# Shaping a minibinder against an LprI-like domain

The binder covered a largely helical surface of the lysozyme inhibitor LprI-like N-terminal domain-containing protein from the Stutzerimonas stutzeri subgroup. On that surface, nonpolar side chains lay among amides, acids and basic residues.

Target sequence: MPLRALLLLIVFFSISANAGEVSEIECEKVFSTLDVEQCIAVELDKVEASLNEAYQRLLKQLTQADTPQDNYTEYRKKLLIAQRAWIKFREADCDTQYEMHRSGSIRNSIYLSCKKQRAEQRINELNSYAPY

Starting minibinder, 67 residues: DEELIAFLRENGQDRAADYFERILAEGNEKAVRAVRRAARSFKRGEISKQEFFLSLDELVEDYEAAQ

This is the structural model for those sequences.
Amino acid sequence: MPLRALLLLIVFFSISANAGEVSEIECEKVFSTLDVEQCIAVELDKVEASLNEAYQRLLKQLTQADTPQDNYTEYRKKLLIAQRAWIKFREADCDTQYEMHRSGSIRNSIYLSCKKQRAEQRINELNSYAPY
Amino acid sequence: DEELIAFLRENGQDRAADYFERILAEGNEKAVRAVRRAARSFKRGEISKQEFFLSLDELVEDYEAAQ
Repeated sequence: MPLRALLLLIVFFSISANAGEVSEIECEKVFSTLDVEQCIAVELDKVEASLNEAYQRLLKQLTQADTPQDNYTEYRKKLLIAQRAWIKFREADCDTQYEMHRSGSIRNSIYLSCKKQRAEQRINELNSYAPY
Repeated sequence: DEELIAFLRENGQDRAADYFERILAEGNEKAVRAVRRAARSFKRGEISKQEFFLSLDELVEDYEAAQ
């Protein structure tokens, strides 16, 4: 093949390599109220998956036979109670923020951002339990 | 049943998935109905995915405590 055709292939290959970056740019470039809400919803799904992973990781660490020093059965019961209470707290807290916003155009984005931020904070809290 | 097990595994819920497989193999109809009831509540949107997973973890704890 002539040298000119080889150069065109290199340029085409470079453009193809950036396709994944274009997807990330698309989410960042979209700033209508609806598109922002959809991007936050996608990010919330990712954080929710990470929250599941953090909880299950801690639960796995607490899935051991009881010892004189550590009542792992009671620890798991306490963790379940705490997480159920946290889910209820997050829902009530974020619903309050939703209801308090008079501009209906951003209410859903406020709600979803609140849920995401609370979940990010909860992941950090659960990871702080785990290092023991 | 197989679809639910696959869903649980995809979501990192291996403990709950192992439990469901075990009670199915044991023919524990009461325990199986409890899992299916929680799954229906989730599918209807009555509880969140997170609430569903926690409810299954609670069922596992209750089962292990009854041994």

Every structure and outcome here reflects how a prediction model saw the interface, and none came from an experiment. A script chose the mutations, all in the binder. Each design was built from and compared with the reference, the best design up to that point.

## The binder's first loop and outlying helix positions

Q13I left predicted affinity about the same. In the binder's loop, Q13 had rested against target Q56 and hydrogen-bonded to it. Isoleucine kept only the nonpolar contact, suggesting that this hydrogen bond was dispensable.

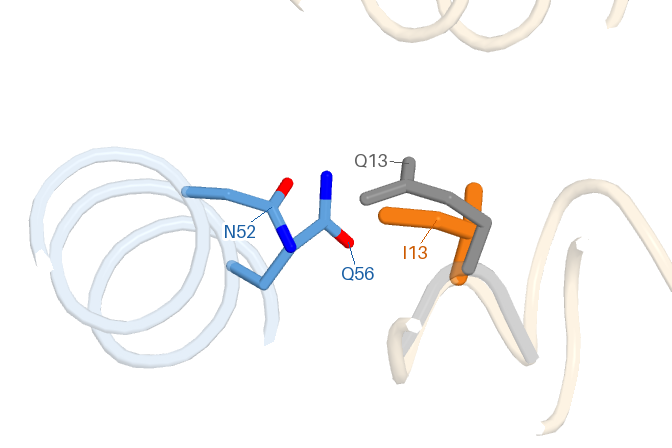
Q13I near target N52 and Q56, with the old side chain gray, the new one orange and target residues blue. The close-ups each come from a single predicted structure, whose polar contacts are dashed; only those that persist from model to model count as bonds in the text.

F7Y+E10A made no appreciable difference to the score. Both positions lay in the binder's helix 1, and neither engaged the target steadily before or after.

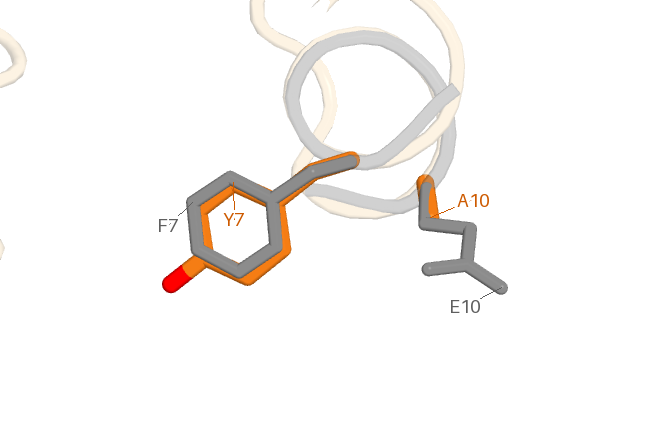
F7Y+E10A, with no target residue close enough to be drawn.

With F7Y+S55A+A66S, the predicted effect was again neutral. Binder positions 7 and 66 stayed clear of the target, while position 55 in helix 4 only grazed target R84 as either residue. Hydrogen bonds were reshuffled: binder Q13 and the N11 backbone gained bonds to target N52, while binder Q50 lost its bond there and D57 lost its bond to target Q56. The starting design remained the reference.

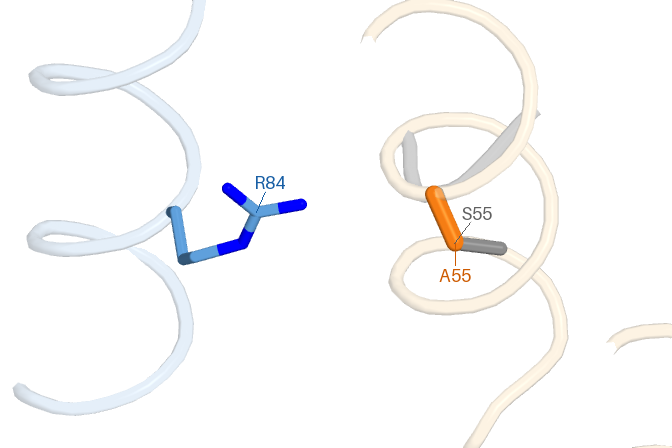
S55A beside target R84.

## Helix 4 and the target residues along it

Q50D+E58M was predicted to diminish binding sharply, and the model could not place the binder reliably. Binder Q50 had hydrogen-bonded to target E48 and N52, while binder E58 had touched target L80 and formed a salt bridge with R84. Aspartate may have been repelled by target E48, and methionine could not pair with arginine, so either mutation could have been responsible.

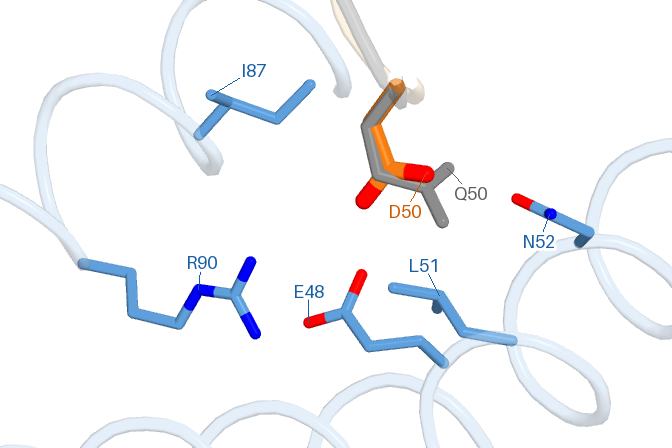
Q50D laid onto the earlier design's pose, near target E48, L51, N52, I87 and R90.

F7Y+Q50P+A65E was predicted to boost binding and became the reference. Binder P50 exchanged glutamine's hydrogen bonds for close contact with target E48 and L51, and proline is often tolerated near the start of a helix. At the other end of helix 4, E65 formed a salt bridge with target K77, where alanine had made no steady contact. Binder Y7 stayed off the interface.

Elsewhere, binder K49 paired with target D45, Q13 and the N11 backbone bonded to target N52, and E58 left target L80. The mutations at 50 and 65 were the likeliest contributors, though neither was isolated.

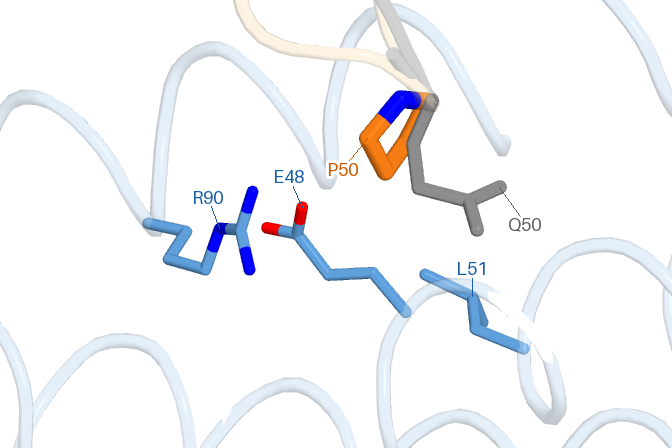
Q50P near target E48, L51 and R90, with the old binder laid onto the new pose.

For F42V+L54F, predicted affinity fell steeply and no dependable complex emerged. Binder L54 had nestled among target Y55, Q83, R84 and I87, where a rigid aromatic ring may not have fitted. F42 in helix 3 had no steady target contact, but shrinking it could have disturbed the binder's own fold.

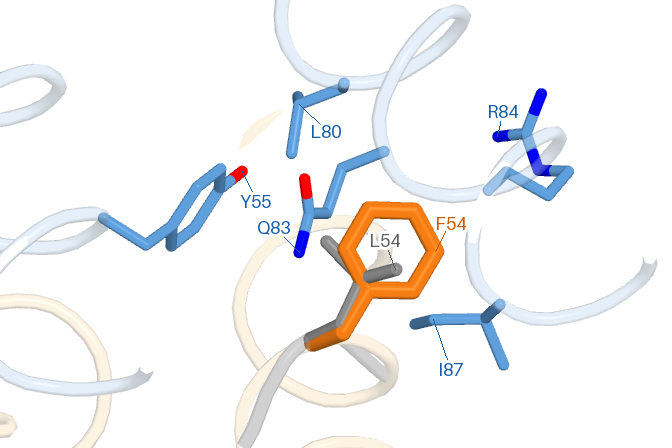
L54F among target Y55, L80, Q83, R84 and I87.

Y7H+Q13Y+E61D was far less likely to bind, by the model, which left the binder's position uncertain. Binder Y7 had been off the interface, Q13 had bonded to target N52 and Q56, and E61 had lain against target R76 and L80, forming a salt bridge with the arginine. Tyrosine might have crowded the loop, or the shorter aspartate might have fallen short of R76.

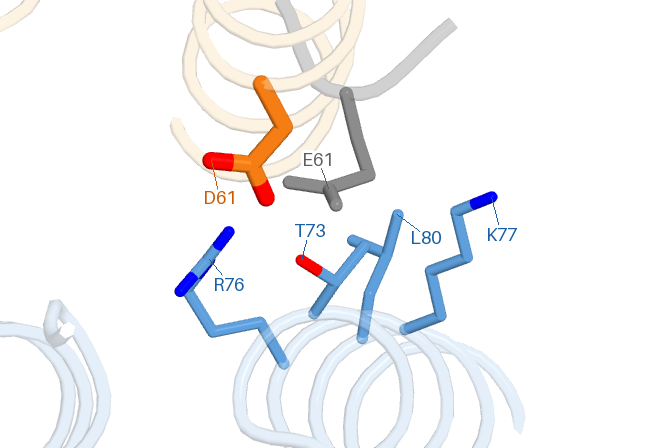
E61D near target T73, R76, K77 and L80.

## The loop before helix 4 and the central contacts

The predicted effect of K43R+S48D was positive, and this design became the reference. Binder S48, in the loop before helix 4, had only brushed target R90 and K115. Aspartate formed salt bridges with both, which apparently outweighed its proximity to the like-charged target E48. Position 43 in helix 3 made no steady target contact as either residue, so D48 was the more plausible cause, although it was not tested alone.

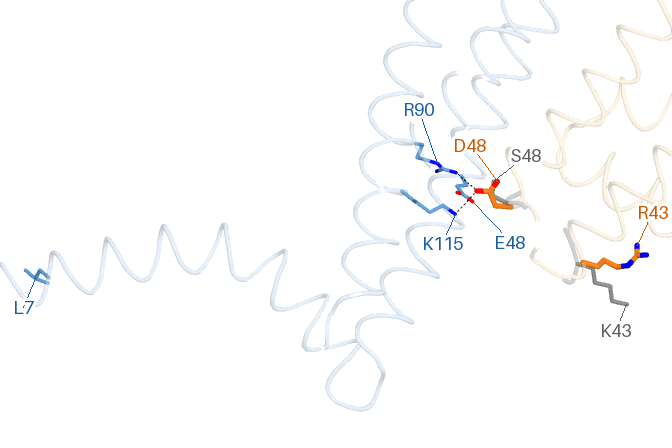
K43R+S48D, with target L7, E48, R90 and K115 drawn.

D48S+L54V was far inferior by the score. Restoring serine removed the salt bridges to target R90 and K115, leaving a faint touch on I87. Valine kept contact with target Q83, R84 and I87 but no longer reached Y55 or L80. Binder P50 gained contact with target I87, while E51 lost a salt bridge to target R84. Both charge pairing and nonpolar fit seemed to suffer.

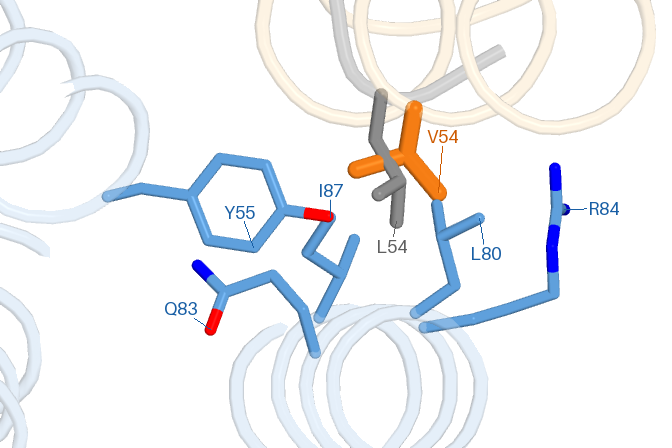
L54V among target Y55, L80, Q83, R84 and I87.

With D48S+E61D+E65A, the predicted effect was strongly negative, and the model found no convincing placement. The mutations removed the binder acids paired with target R90, K115 and K77, and shortened the one paired with R76. Together they probably stripped away too much charge complementarity.

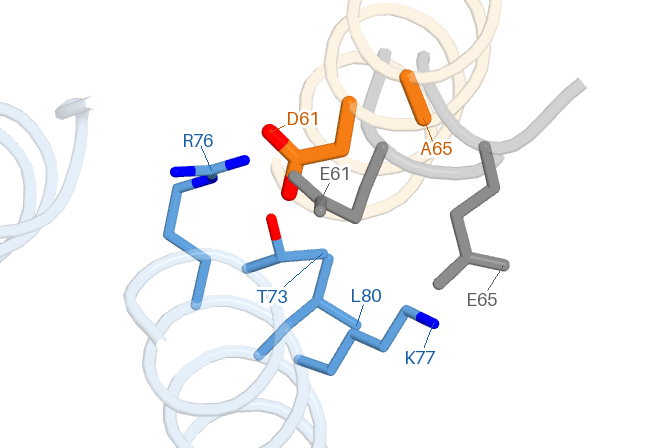
E61D+E65A near target T73, R76, K77 and L80.

Q13P+E58S+E65D made predicted affinity fall a long way, although a modelled interface persisted. Binder P13 touched target Q56 without hydrogen bonding, and D65 still paired with target K77. S58 contacted target L80 and offered R84 a hydrogen bond in place of a salt bridge, while binder E51 also lost its bridge to R84. Leaving that arginine without acidic partners may have been costly, as may constraining the loop with proline.

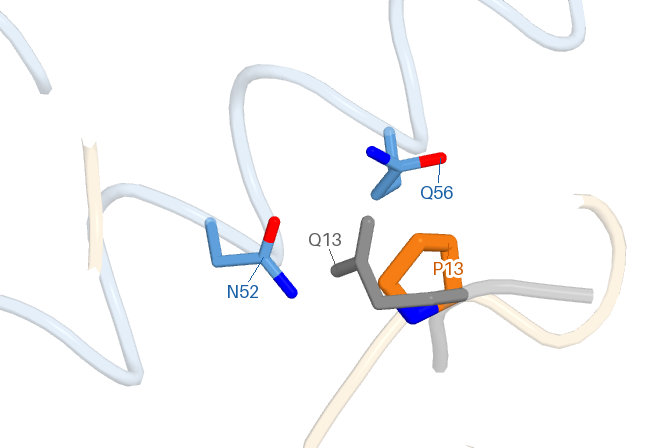
Q13P near target N52 and Q56.

P50W+L54V was much less likely to bind, by the model. Proline had rested against target E48, whereas tryptophan hydrogen-bonded to it and also touched N52 and I87. Binder D57 gained contact with target L80. However, V54 retained only target Q83 and R84, and binder D48 lost its bridges to R90 and K115. The bulky ring may have displaced that end of the helix.

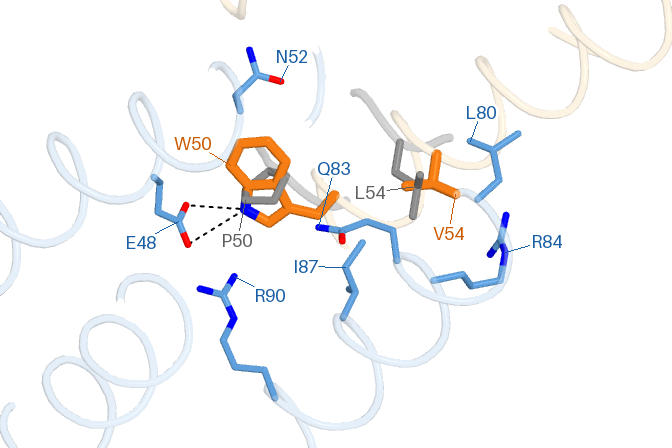
P50W+L54V near target E48, N52, L80, Q83, R84, I87 and R90.

L54V alone was predicted to diminish binding. Valine kept target Y55, Q83 and I87 but lost L80 and R84, and a new hydrogen bond from binder S55 to R84 did not compensate. The shorter, beta-branched side chain probably filled the site less well than leucine. This decline was smaller than in either double mutant containing L54V, suggesting that D48S and P50W had each added a cost.

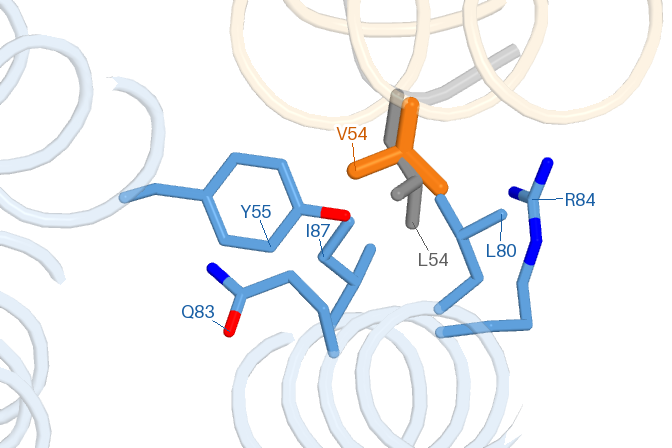
The single mutation L54V among target Y55, L80, Q83, R84 and I87.

## Charged and polar partners of helix 4

P50R was far inferior by the score and gave no trustworthy binding arrangement. Arginine might in principle have paired with target E48, which proline had touched, but target R90 was also close. The setbacks in designs carrying aspartate, tryptophan or arginine here were consistent with a preference for a compact, uncharged residue.

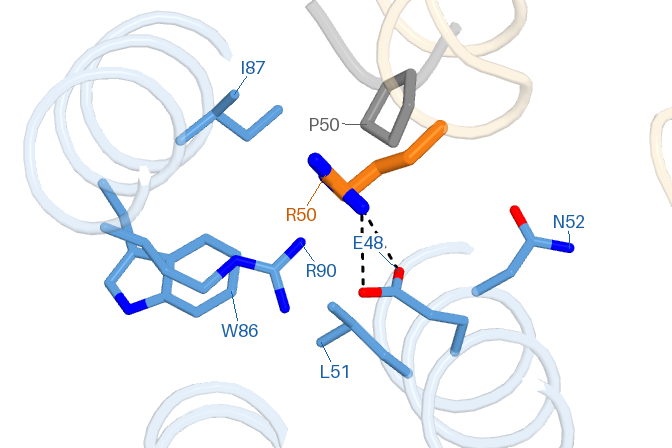
P50R near target E48, L51, N52, W86, I87 and R90.

Predicted affinity held roughly steady with K49E. Binder K49 gave up its salt bridge to target D45, but glutamate hydrogen-bonded to target N52, and binder S55 bonded to target R84. The original bridge thus appeared replaceable, though the reference kept its lysine.

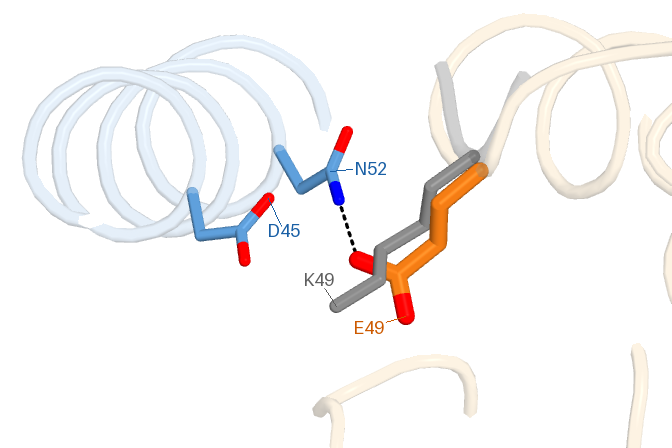
K49E near target D45 and N52.

E58L had a strongly negative predicted effect, with the binder no longer reliably placed. Leucine could not replace glutamate's salt bridge to target R84, despite the nonpolar L80 nearby. Designs with methionine or serine here had also fared badly, and this single mutation supported the inference that position 58 needed its negative charge.

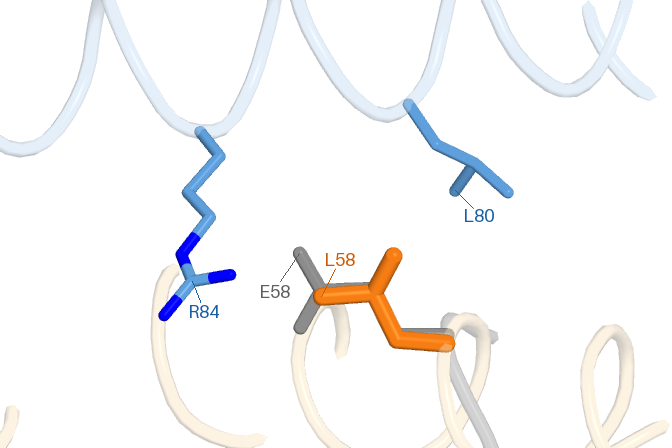
E58L beside target L80 and R84.

## Binder residues facing N52 and Q56

Predicted affinity rose with Q13N, which became the reference. Asparagine stayed against target Q56 but hydrogen-bonded to N52 instead, while binder E51 lost contact with target I87. The shorter amide may have suited this loop's geometry better. Glutamine had also reached N52 in some earlier designs, so the bond alone did not fully explain the gain.

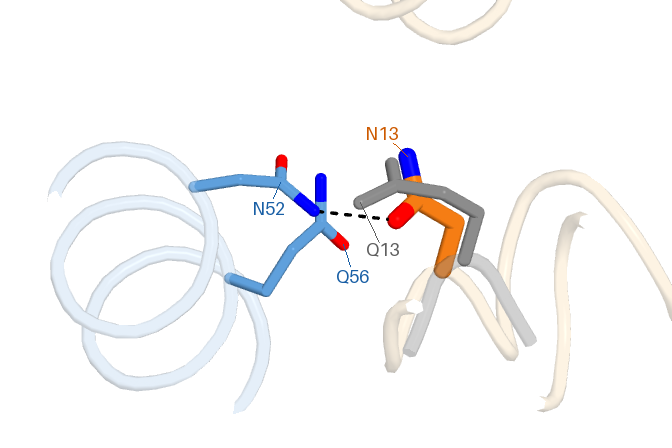
Q13N beside target N52 and Q56.

R15S+F53P was predicted to weaken binding greatly, and the model settled on no credible complex. R15 in the binder's helix 2 had leaned against target L59, though near the like-charged R76, and binder F53 had covered target N52. Serine would have eased that repulsion but offered little nonpolar surface, while proline could have distorted helix 4. Their effects could not be separated.

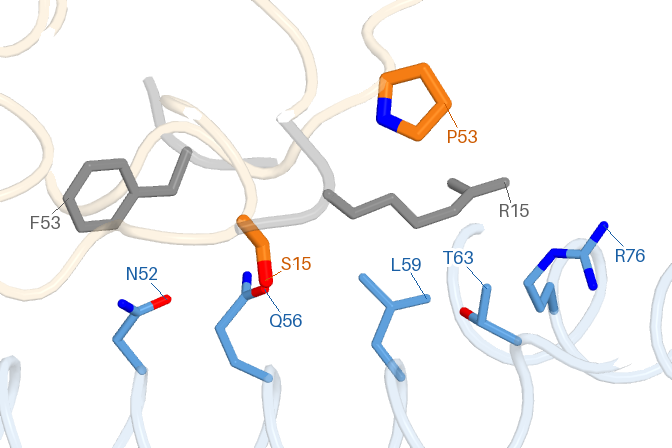
R15S+F53P laid onto the earlier design's pose, near target N52, Q56, L59, T63 and R76.

N11L made the design far less likely to bind, by the model. Position 11 in helix 1 kept its backbone hydrogen bond to target N52, but binder N13 lost its bond there, R15 left target L59, and E61 left target K77. New contacts from binder E51 to target I87 and S55 to R84 did not offset this. The asparagine side chain may have shaped the adjoining loop, although the contacts did not establish that.

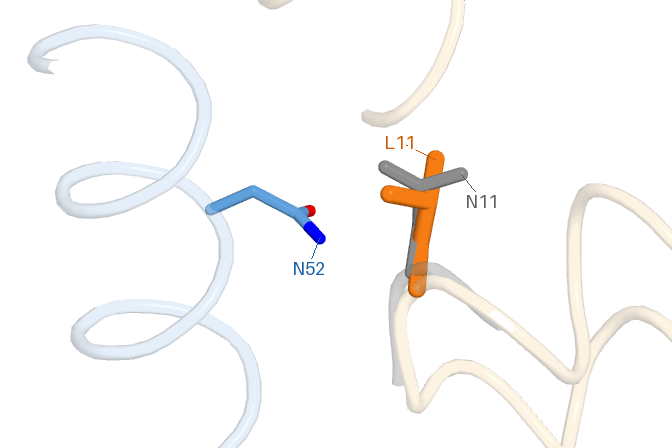
N11L beside target N52.

## The interface as a whole

The best design carried F7Y+Q13N+K43R+S48D+Q50P+A65E. It was far superior to the start by the score, and its interface was predicted with confidence.

Final sequence: DEELIAYLRENGNDRAADYFERILAEGNEKAVRAVRRAARSFRRGEIDKPEFFLSLDELVEDYEEAQ

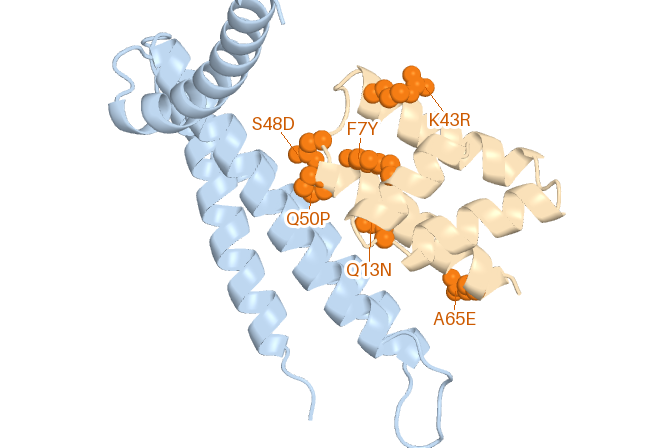
The whole final complex, with the target pale blue, the binder pale orange and side chains that differ from the start as orange spheres.

The predictions favored a leucine at binder position 54, seated among target Y55, Q83, R84 and I87, with acids meeting the surrounding basic residues. Binder E58, alongside E51, paired with target R84, D48 with R90 and K115, E61 with R76, and E65 with K77. Among these, only L54 and E58 were tested by single mutations. The model also favored compact P50 against target E48, and asparagines at binder positions 11 and 13 beside target N52.

Binder position 49 tolerated either charge, but the predictions argued against valine at 54, leucine at 11 or 58, and arginine at 50. Less certainly, because they came only in combinations, they also discouraged aromatic bulk at 13, 50 or 54, proline at 13 or 53, and shortening or removing the acids facing the target's other basic residues.